A binder for this site on 6-carboxy-5,6,7,8-tetrahydropterin synthase from Bacteroidales faces a chemically mixed surface. Helices present acidic and basic side chains, while the adjoining loops offer proline and aromatic rings among exposed backbone groups. The problem for an antibody Fv is to cover the nonpolar parts while making up for the water it strips from the polar ones.

Target sequence: MFTVIKRMEISASHKLVLPYRSKCASLHGHNWIITVYCRSARLNSEGMVVDFTRIKEVVTEKLDHQNLNEVLPFNPTAENIARWVCKQIPQCYKVEVQESEGNIVIYEKDPVGAEGQE

Starting Fv: VH: QVQLVQSGAEVKKPGSSVKVSCKASGYSFIDDTFSWVRQAPGQGLEYLGYIRVYNGNTNYNEKFKGRVTITADKSTSTAYMELSSLRSEDTAVYYCARTNELSEDEDDGFVWGQGTMVTVSS VL: DVVMTQSPLSLPVTLGQPASISCRSSQSKYSYLFILALNWFQQRPGQSPRRLIYKGTNRLSGVPDRFSGSGSGTDFTLKISRVEAEDVGVYYCMQSLQAPWTFGQGTKLEIK

Backbone model:
């Protein structure tokens, strides 16, 4: 089993749609740190789990230097960004999104069959 | 599993308006994007626009900008498309489509409505 | 607007033979993201369109494995490995990367 980890920094603005008043409901920016965790028991024909450059391209071309409310079709919370990023990369099992220092969200896919093991 | 049920067929006169509804059944309407597409008889598919439910943001095909209005009602889980100043070339089947990019489904939860025939004749 | 160009527009095929439909995008920017927003639809005679392929290569549930999507850059292909009678209809590619969504002109597949 091989695990690859790609850590990336992007600059993006967002605002949240909330049922209450909050500073988060006004457009504001962060330097986001997004860490993608991918794994596979087998390597591809080039000897990789997934190309690090591919991971970077998927994340940064969509999100970097963007207003996330314009480029994402959902309320761009750190949790939703983490879920969405993980979904874009087939080998991905975990995404960590740091919105600011001290504010970190981790999304982790359930292992296959985890919900059915009761 | 999301299902989309559209309103029934309509016959309209030139210059009038039509409003087609698209009711979603299921859970989690807020994270949906609803798109509208039409097909005139014997013709290809043509995009009209979309709405993102969570923030109400819309996008319209420039060809229809000024005549098309897309809305959503969260309380009834229903999206609407209104086309004004109807012409005979607006005769078509109108489809709604739904996606949710946060869906665990491999296809982003894509669902297509059954279509609504709108006939514009004098 | 991104123009999607299909070829051929008419495709007569003998039963059991392969078929190939090409779709080309006028947009060269974001070429590797483009495949993630490419869809193929099938419309059988008298029916509503149904989606066959999403994200360029992925079959929807219930779509036979004789259908496959591929492509990169601006060039995309739908292949049917062995055409069956039920495959008659019009096939559309569609891009959802940039609004407005745009469709190819359609390819009418017929049994000859």

The structures and the effects on binding described here all come from computation, and it would take experiments to confirm them. Antibody residues carry H: or L: for the heavy or light chain, and target residues have no prefix. Numbering runs sequentially along each chain and follows no antibody scheme.

In the starting model, H:Arg52 and H:Tyr54 of CDR-H2 meet the stretch from Asn69 to Pro76. CDR-H3 reaches from that stretch to the helix bearing Arg83, Trp84 and Lys87, and L:Tyr32 of CDR-L1 lies along the helix running from Arg54 to Glu61. Each mutant is built on and compared with the reference, meaning the best design so far.

The mutation H:S103A, in CDR-H3, increases predicted affinity. The serine hydrogen-bonds to Lys87 through its backbone, and alanine does the same. The hydroxyl therefore seems dispensable, although the unchanged contact does not explain the gain. This mutant becomes the reference.

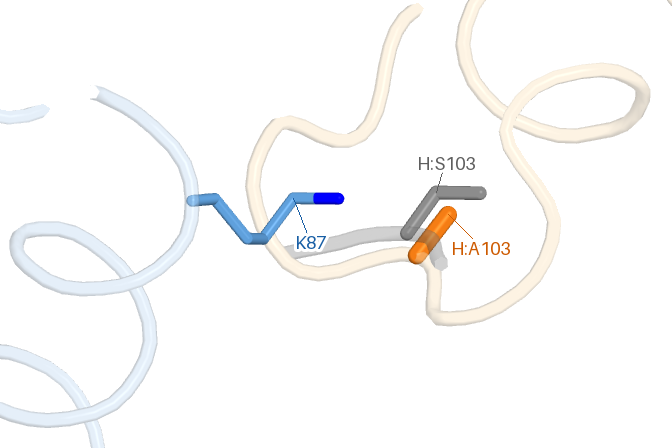
H:S103A beside Lys87, with the old side chain in gray, the new one in orange and target residues in blue. Dashes in these pictures mark polar contacts in a single prediction; the text counts only contacts that most of the models share.

With L:S31P in CDR-L1, the design scores above the reference. The serine has no persistent contact, whereas proline rests against Glu57. Its neighbours also engage: L:Tyr30 meets Glu57 and bonds to the Glu61 backbone, and the backbone of L:Tyr32 bonds to Glu57. Elsewhere, H:Tyr54 loses touch with Pro73. Proline restricts the main chain, so it may hold the loop in a shape that suits this helix. The mutation is carried forward.

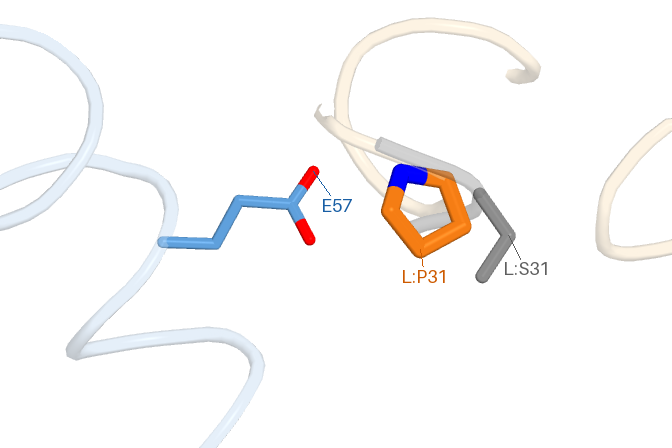
L:S31P shown with Glu57 of the target.

Pairing H:Y54V in CDR-H2 with L:L33M in CDR-L1 decreases predicted affinity sharply. The tyrosine lies against Val17, Phe74, Asn75 and Pro76 and hydrogen-bonds to Asn69 and the Phe74 backbone. Valine reaches only Val17 and Asn75. The methionine keeps the leucine's contacts with Glu57, Val58 and Lys62 and adds Trp84, so the missing tyrosine is the likelier cause, though the pair does not separate the two. Neither mutation is kept.

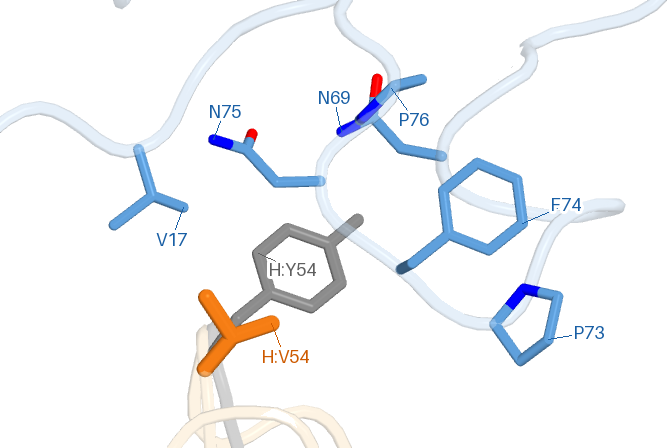
H:Y54V among Val17, Asn69 and the segment from Pro73 to Pro76.

H:E101Q, in CDR-H3, scores about level with the reference. Glutamine preserves the packing against Pro73 and the hydrogen bond to Trp84, while the bond from its backbone to Lys87 lapses. A neutral amide apparently serves as well as a negative charge here. The reference retains glutamate.

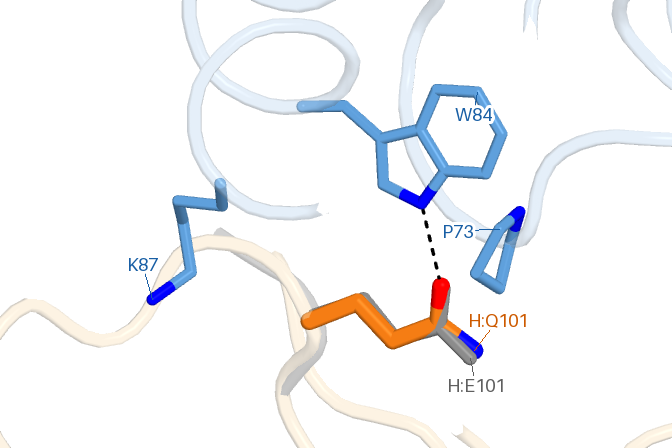
H:E101Q with Pro73, Trp84 and Lys87.

A mutant combining H:R52Y in CDR-H2 and H:E106R in CDR-H3 scores far below the reference. H:Arg52 donates hydrogen bonds to the backbone of Asn69, Glu70 and Leu72 while leaning on Pro73. Tyrosine engages further along, touching Pro73 and Phe74 and bonding to the backbone of Phe74 and Asn75. H:Tyr54 meanwhile loses its hold on Asn69 and Phe74, and new bonds from it to the Val17 backbone and from the L:Leu97 backbone to Lys62 do not compensate. Neither residue at H:106 makes a lasting contact, so the new ring may be displacing its neighbour, although the charge reversal could also contribute. Both mutations are dropped.

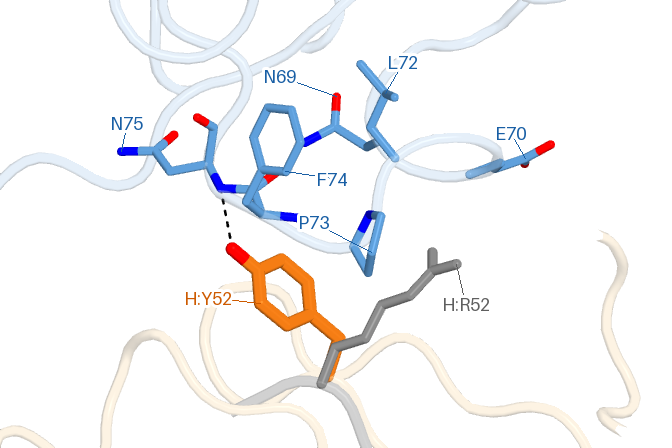
H:R52Y alongside Asn69, Glu70 and the segment from Leu72 to Asn75.

Predicted affinity is essentially unchanged when H:R52I is combined with L:P31K. Isoleucine keeps the Pro73 contact but cannot make the arginine's hydrogen bonds. In CDR-L1, lysine replaces the proline's packing with a bond from its backbone to Glu57. H:Tyr54 regains Pro73, L:Tyr32 trades Val58 and Gln88 for packing against Glu57, and L:Tyr30 loses its bond to Glu61. Either the arginine's bonds are less valuable than they look, or the other changes offset their loss. The reference stays as it is.

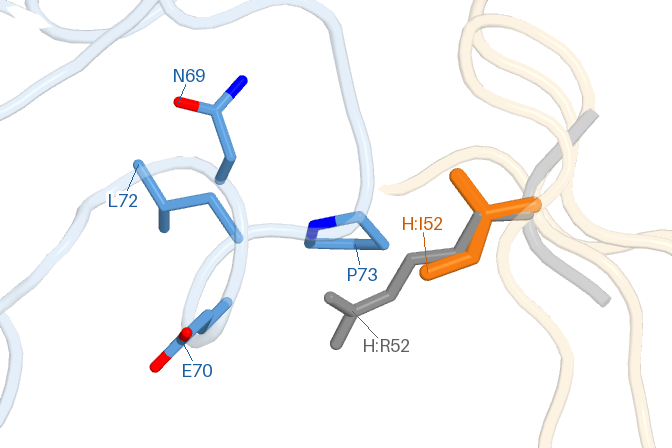
H:R52I next to Asn69, Glu70, Leu72 and Pro73.

H:E101L decreases predicted affinity. Leucine still touches Pro73 and now packs against Trp84, but the hydrogen bonds to Trp84 and Lys87 are gone. Despite the nearby rings, this CDR-H3 position seems to prefer a polar side chain, perhaps because it remains partly hydrated. Leucine is not adopted.

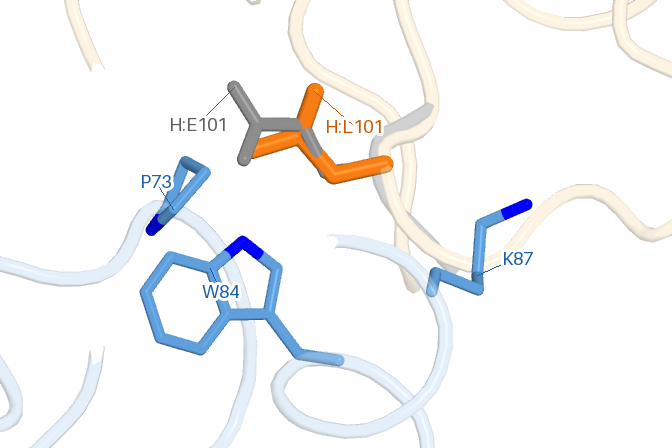
H:E101L shown against Pro73, Trp84 and Lys87.

At the same position, H:E101D scores about the same as the reference. The shorter aspartate keeps only the Pro73 contact, giving up the same hydrogen bonds as leucine at no evident cost. Taken with the glutamine result, this suggests that polarity matters more here than any particular bond. Glutamate remains in place.

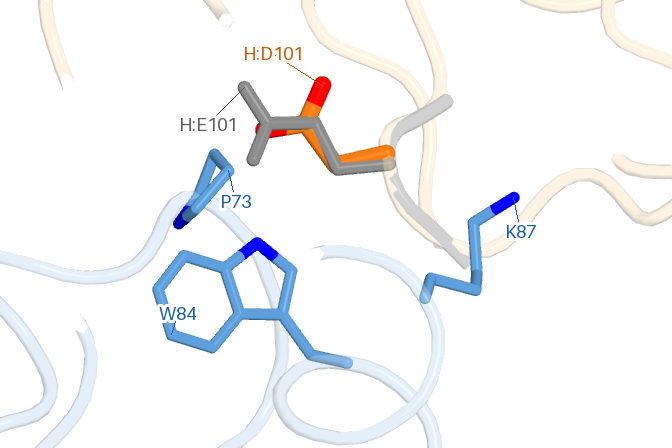
H:E101D and the target's Pro73, Trp84 and Lys87.

The CDR-L1 mutation L:Y30H leaves predicted affinity about where it was. Tyrosine lies across Glu57, Glu61 and Lys62 and bonds to the Glu61 backbone. Histidine loses Lys62 but still touches both glutamates and hydrogen-bonds to Glu61. One polar ring seems able to stand in for the other, and the reference keeps its tyrosine.

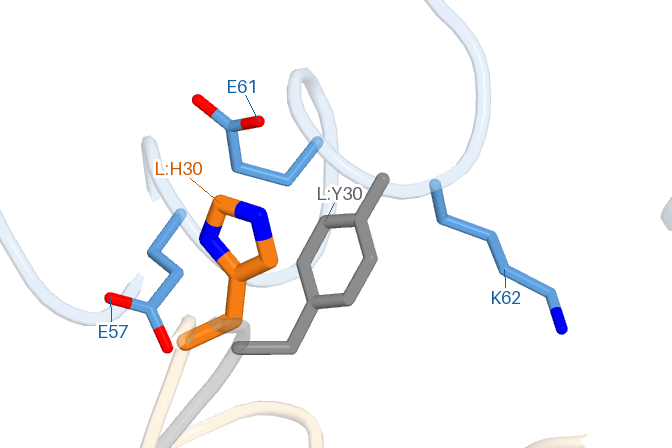
L:Y30H beside Glu57, Glu61 and Lys62.

H:L102D, in CDR-H3, brings a large decrease in predicted affinity. Leucine nestles against Phe74, Asn80 and Arg83. Aspartate forms a salt bridge with Arg83 but abandons the other two, and although H:Glu101 picks up Phe74, its bond to Trp84 disappears, as does that of H:Arg52 to Asn69. The ion pair probably cannot repay both the lost nonpolar packing and the cost of dehydrating a carboxylate. Leucine stays.

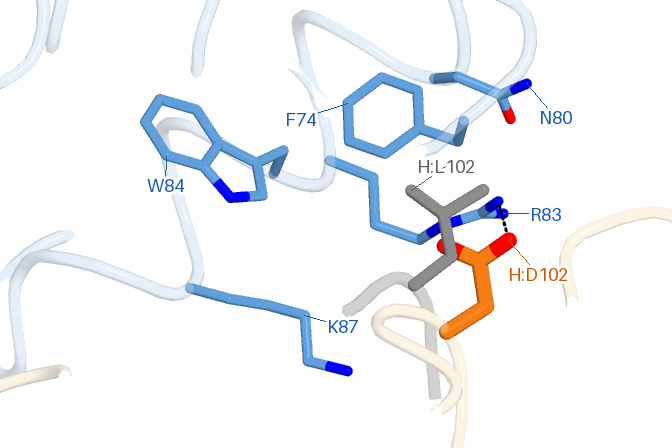
H:L102D among Phe74, Asn80, Arg83, Trp84 and Lys87.

The single mutant H:R52F scores far below the reference. Phenylalanine retains Pro73 but none of the arginine's bonds to the target backbone. The losses spread, with H:Tyr54 releasing Asn69 and Pro76 and H:Glu101 releasing Trp84. Since the isoleucine mutant lacks the same backbone bonds and holds level, a bulky ring that disturbs H:Tyr54 is a plausible explanation, and it also fits the tyrosine substitution. Arginine is retained.

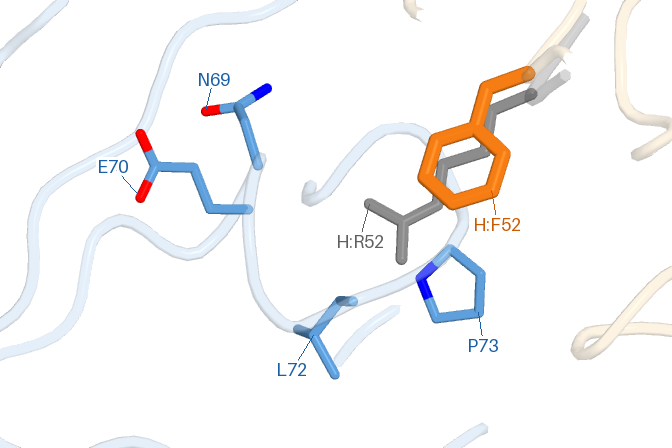
H:R52F with Asn69, Glu70, Leu72 and Pro73.

When H:N55G in CDR-H2 accompanies H:L102E, predicted affinity decreases steeply. Position H:55 only grazes Val17 with either residue. Glutamate at H:102 behaves like aspartate, pairing with Arg83 while leaving Phe74 and Asn80. H:Arg52 and H:Tyr54 both lose their bonds to Asn69, and the tyrosine also loses its bond to Phe74. New light-chain contacts with Lys62, Trp84 and Gln88 do not make up the difference. The glycine may loosen CDR-H2, but the resemblance to H:L102D points toward the acid. The pair is discarded.

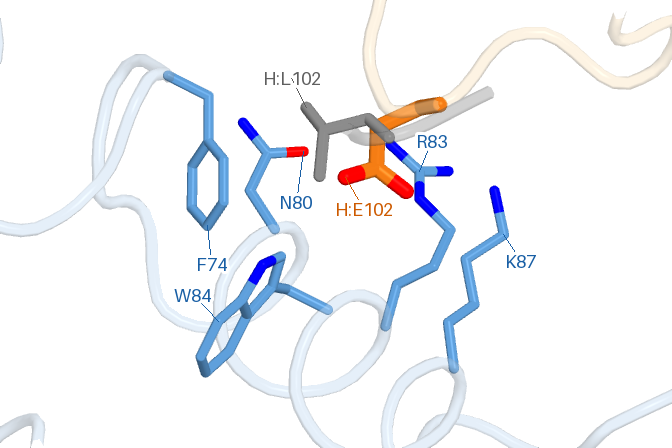
H:L102E shown with Phe74, Asn80, Arg83, Trp84 and Lys87.

Together, L:L38F in CDR-L1 and L:Q98K in CDR-L3 score above the reference. Neither position holds a stable contact with the target before or after. Elsewhere, H:Tyr54 recovers Pro73, while L:Tyr30 gives up Glu57 and its bond to the Glu61 backbone. These shifts offer no clear explanation. An indirect effect on loop support or overall charge is possible, and neither mutation can be credited alone. Both enter the reference.

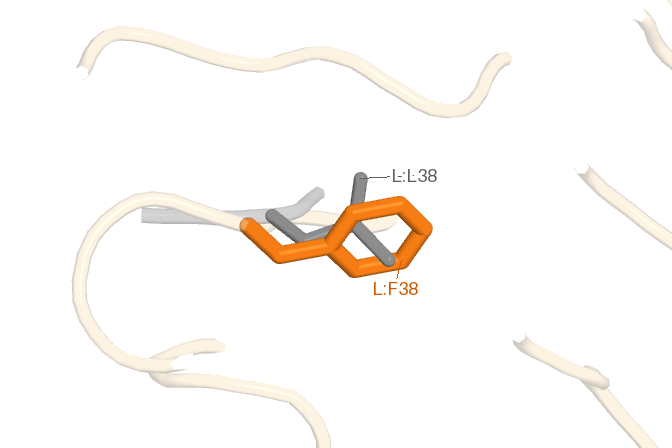
L:L38F, with no target residue near enough to be drawn.

Predicted affinity decreases with H:D31V in CDR-H1 plus L:L36H in CDR-L1. The aspartate brushes Pro73, Phe74 and Asn75, whereas valine makes no consistent contact. Histidine keeps the leucine's packing against Gln88 and adds a hydrogen bond to it. However, L:Tyr32 loses Val58 and its own bond to the Gln88 backbone, and H:Tyr54 loses Pro73, even as L:Tyr30 and L:Tyr32 gain packing against Glu57. The new bond may come at its neighbours' expense, but either mutation could be responsible, and neither is kept.

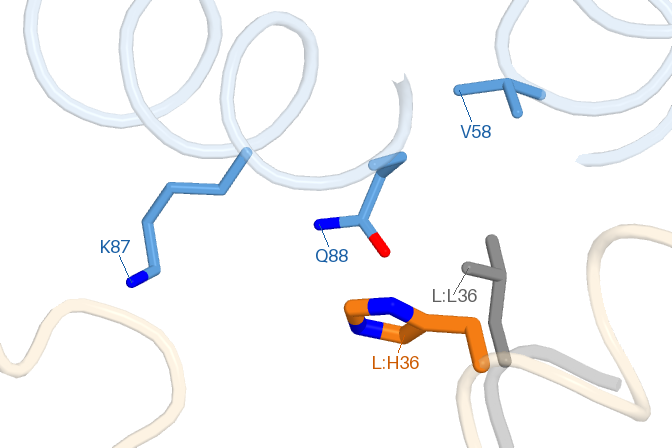
L:L36H near Val58, Lys87 and Gln88.

H:T33W, in CDR-H1, scores below the reference. Threonine scarcely reaches Pro73, and tryptophan packs against it, so the contacts alone do not account for the decline. The indole may be awkward to accommodate where CDR-H2 and CDR-H3 already converge on that proline. Threonine stays.

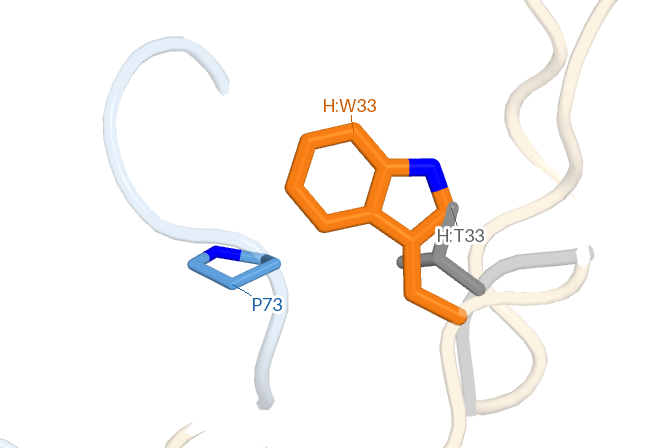
H:T33W beside Pro73.

With H:Y54R, predicted affinity decreases greatly. Arginine touches Val17 and Asn75 and bonds to the Val17 backbone, but forfeits the tyrosine's packing against Pro73, Phe74 and Pro76 and its bonds to Asn69 and Phe74. H:Arg52 also lets go of Asn69 and Glu70, and H:Glu101 of Trp84, although H:Glu101 and H:Asp108 gain interactions with Lys87. As with valine, the likely shortfall is the absence of a flat ring that can both cover the loop and hydrogen-bond to it. The reference is unchanged.

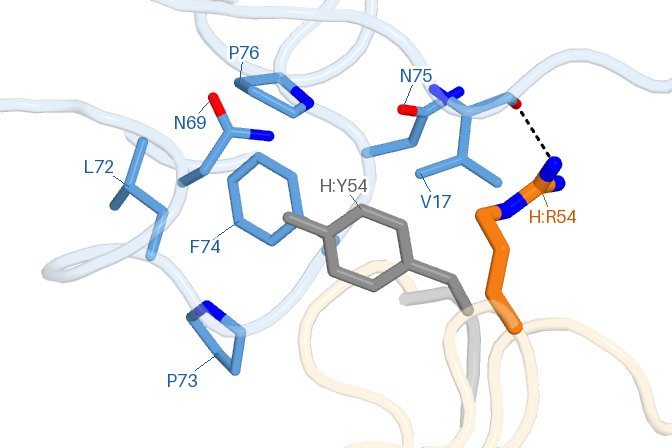
H:Y54R among Val17, Asn69 and the segment from Leu72 to Pro76.

The best design overall carries H:S103A, L:S31P, L:L38F and L:Q98K. It scores far above the starting Fv, and its interface is predicted with confidence.

Final Fv: VH: QVQLVQSGAEVKKPGSSVKVSCKASGYSFIDDTFSWVRQAPGQGLEYLGYIRVYNGNTNYNEKFKGRVTITADKSTSTAYMELSSLRSEDTAVYYCARTNELAEDEDDGFVWGQGTMVTVSS VL: DVVMTQSPLSLPVTLGQPASISCRSSQSKYPYLFILAFNWFQQRPGQSPRRLIYKGTNRLSGVPDRFSGSGSGTDFTLKISRVEAEDVGVYYCMQSLKAPWTFGQGTKLEIK

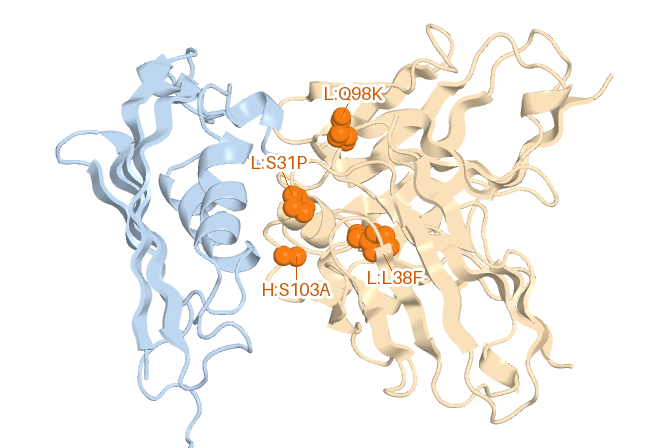
The whole final complex, with the target in pale blue, the binder in pale orange and the side chains that differ from the start as orange spheres.

The predictions favor a binder that grips the target's Asn69 to Pro76 segment and the adjacent helix with its heavy chain. That calls for tyrosine at H:54, supplying both a ring and hydrogen bonds, and a nonpolar side chain such as leucine at H:102, against Phe74, Asn80, Arg83 and Trp84. Arginine suits H:52, where it binds exposed backbone, though isoleucine is tolerated alongside L:P31K. H:101 does best when polar, with or without charge, and alanine suits H:103, whose backbone meets Lys87 while H:Glu106 forms a salt bridge to the same lysine.

On the light chain, the models favor CDR-L1 lying along the Glu57 helix, with proline at L:31, a polar ring at L:30, and L:Tyr32 and L:Leu33 providing packing and backbone hydrogen bonds. L:Phe38 and L:Lys98 are favored as a pair, without steady contacts of their own. The changes to avoid are aromatic rings at H:52, loss of the tyrosine at H:54, acids at H:102, leucine at H:101 and tryptophan at H:33. On this surface, a new salt bridge or hydrogen bond is predicted to be a poor trade when it costs the packing around Phe74.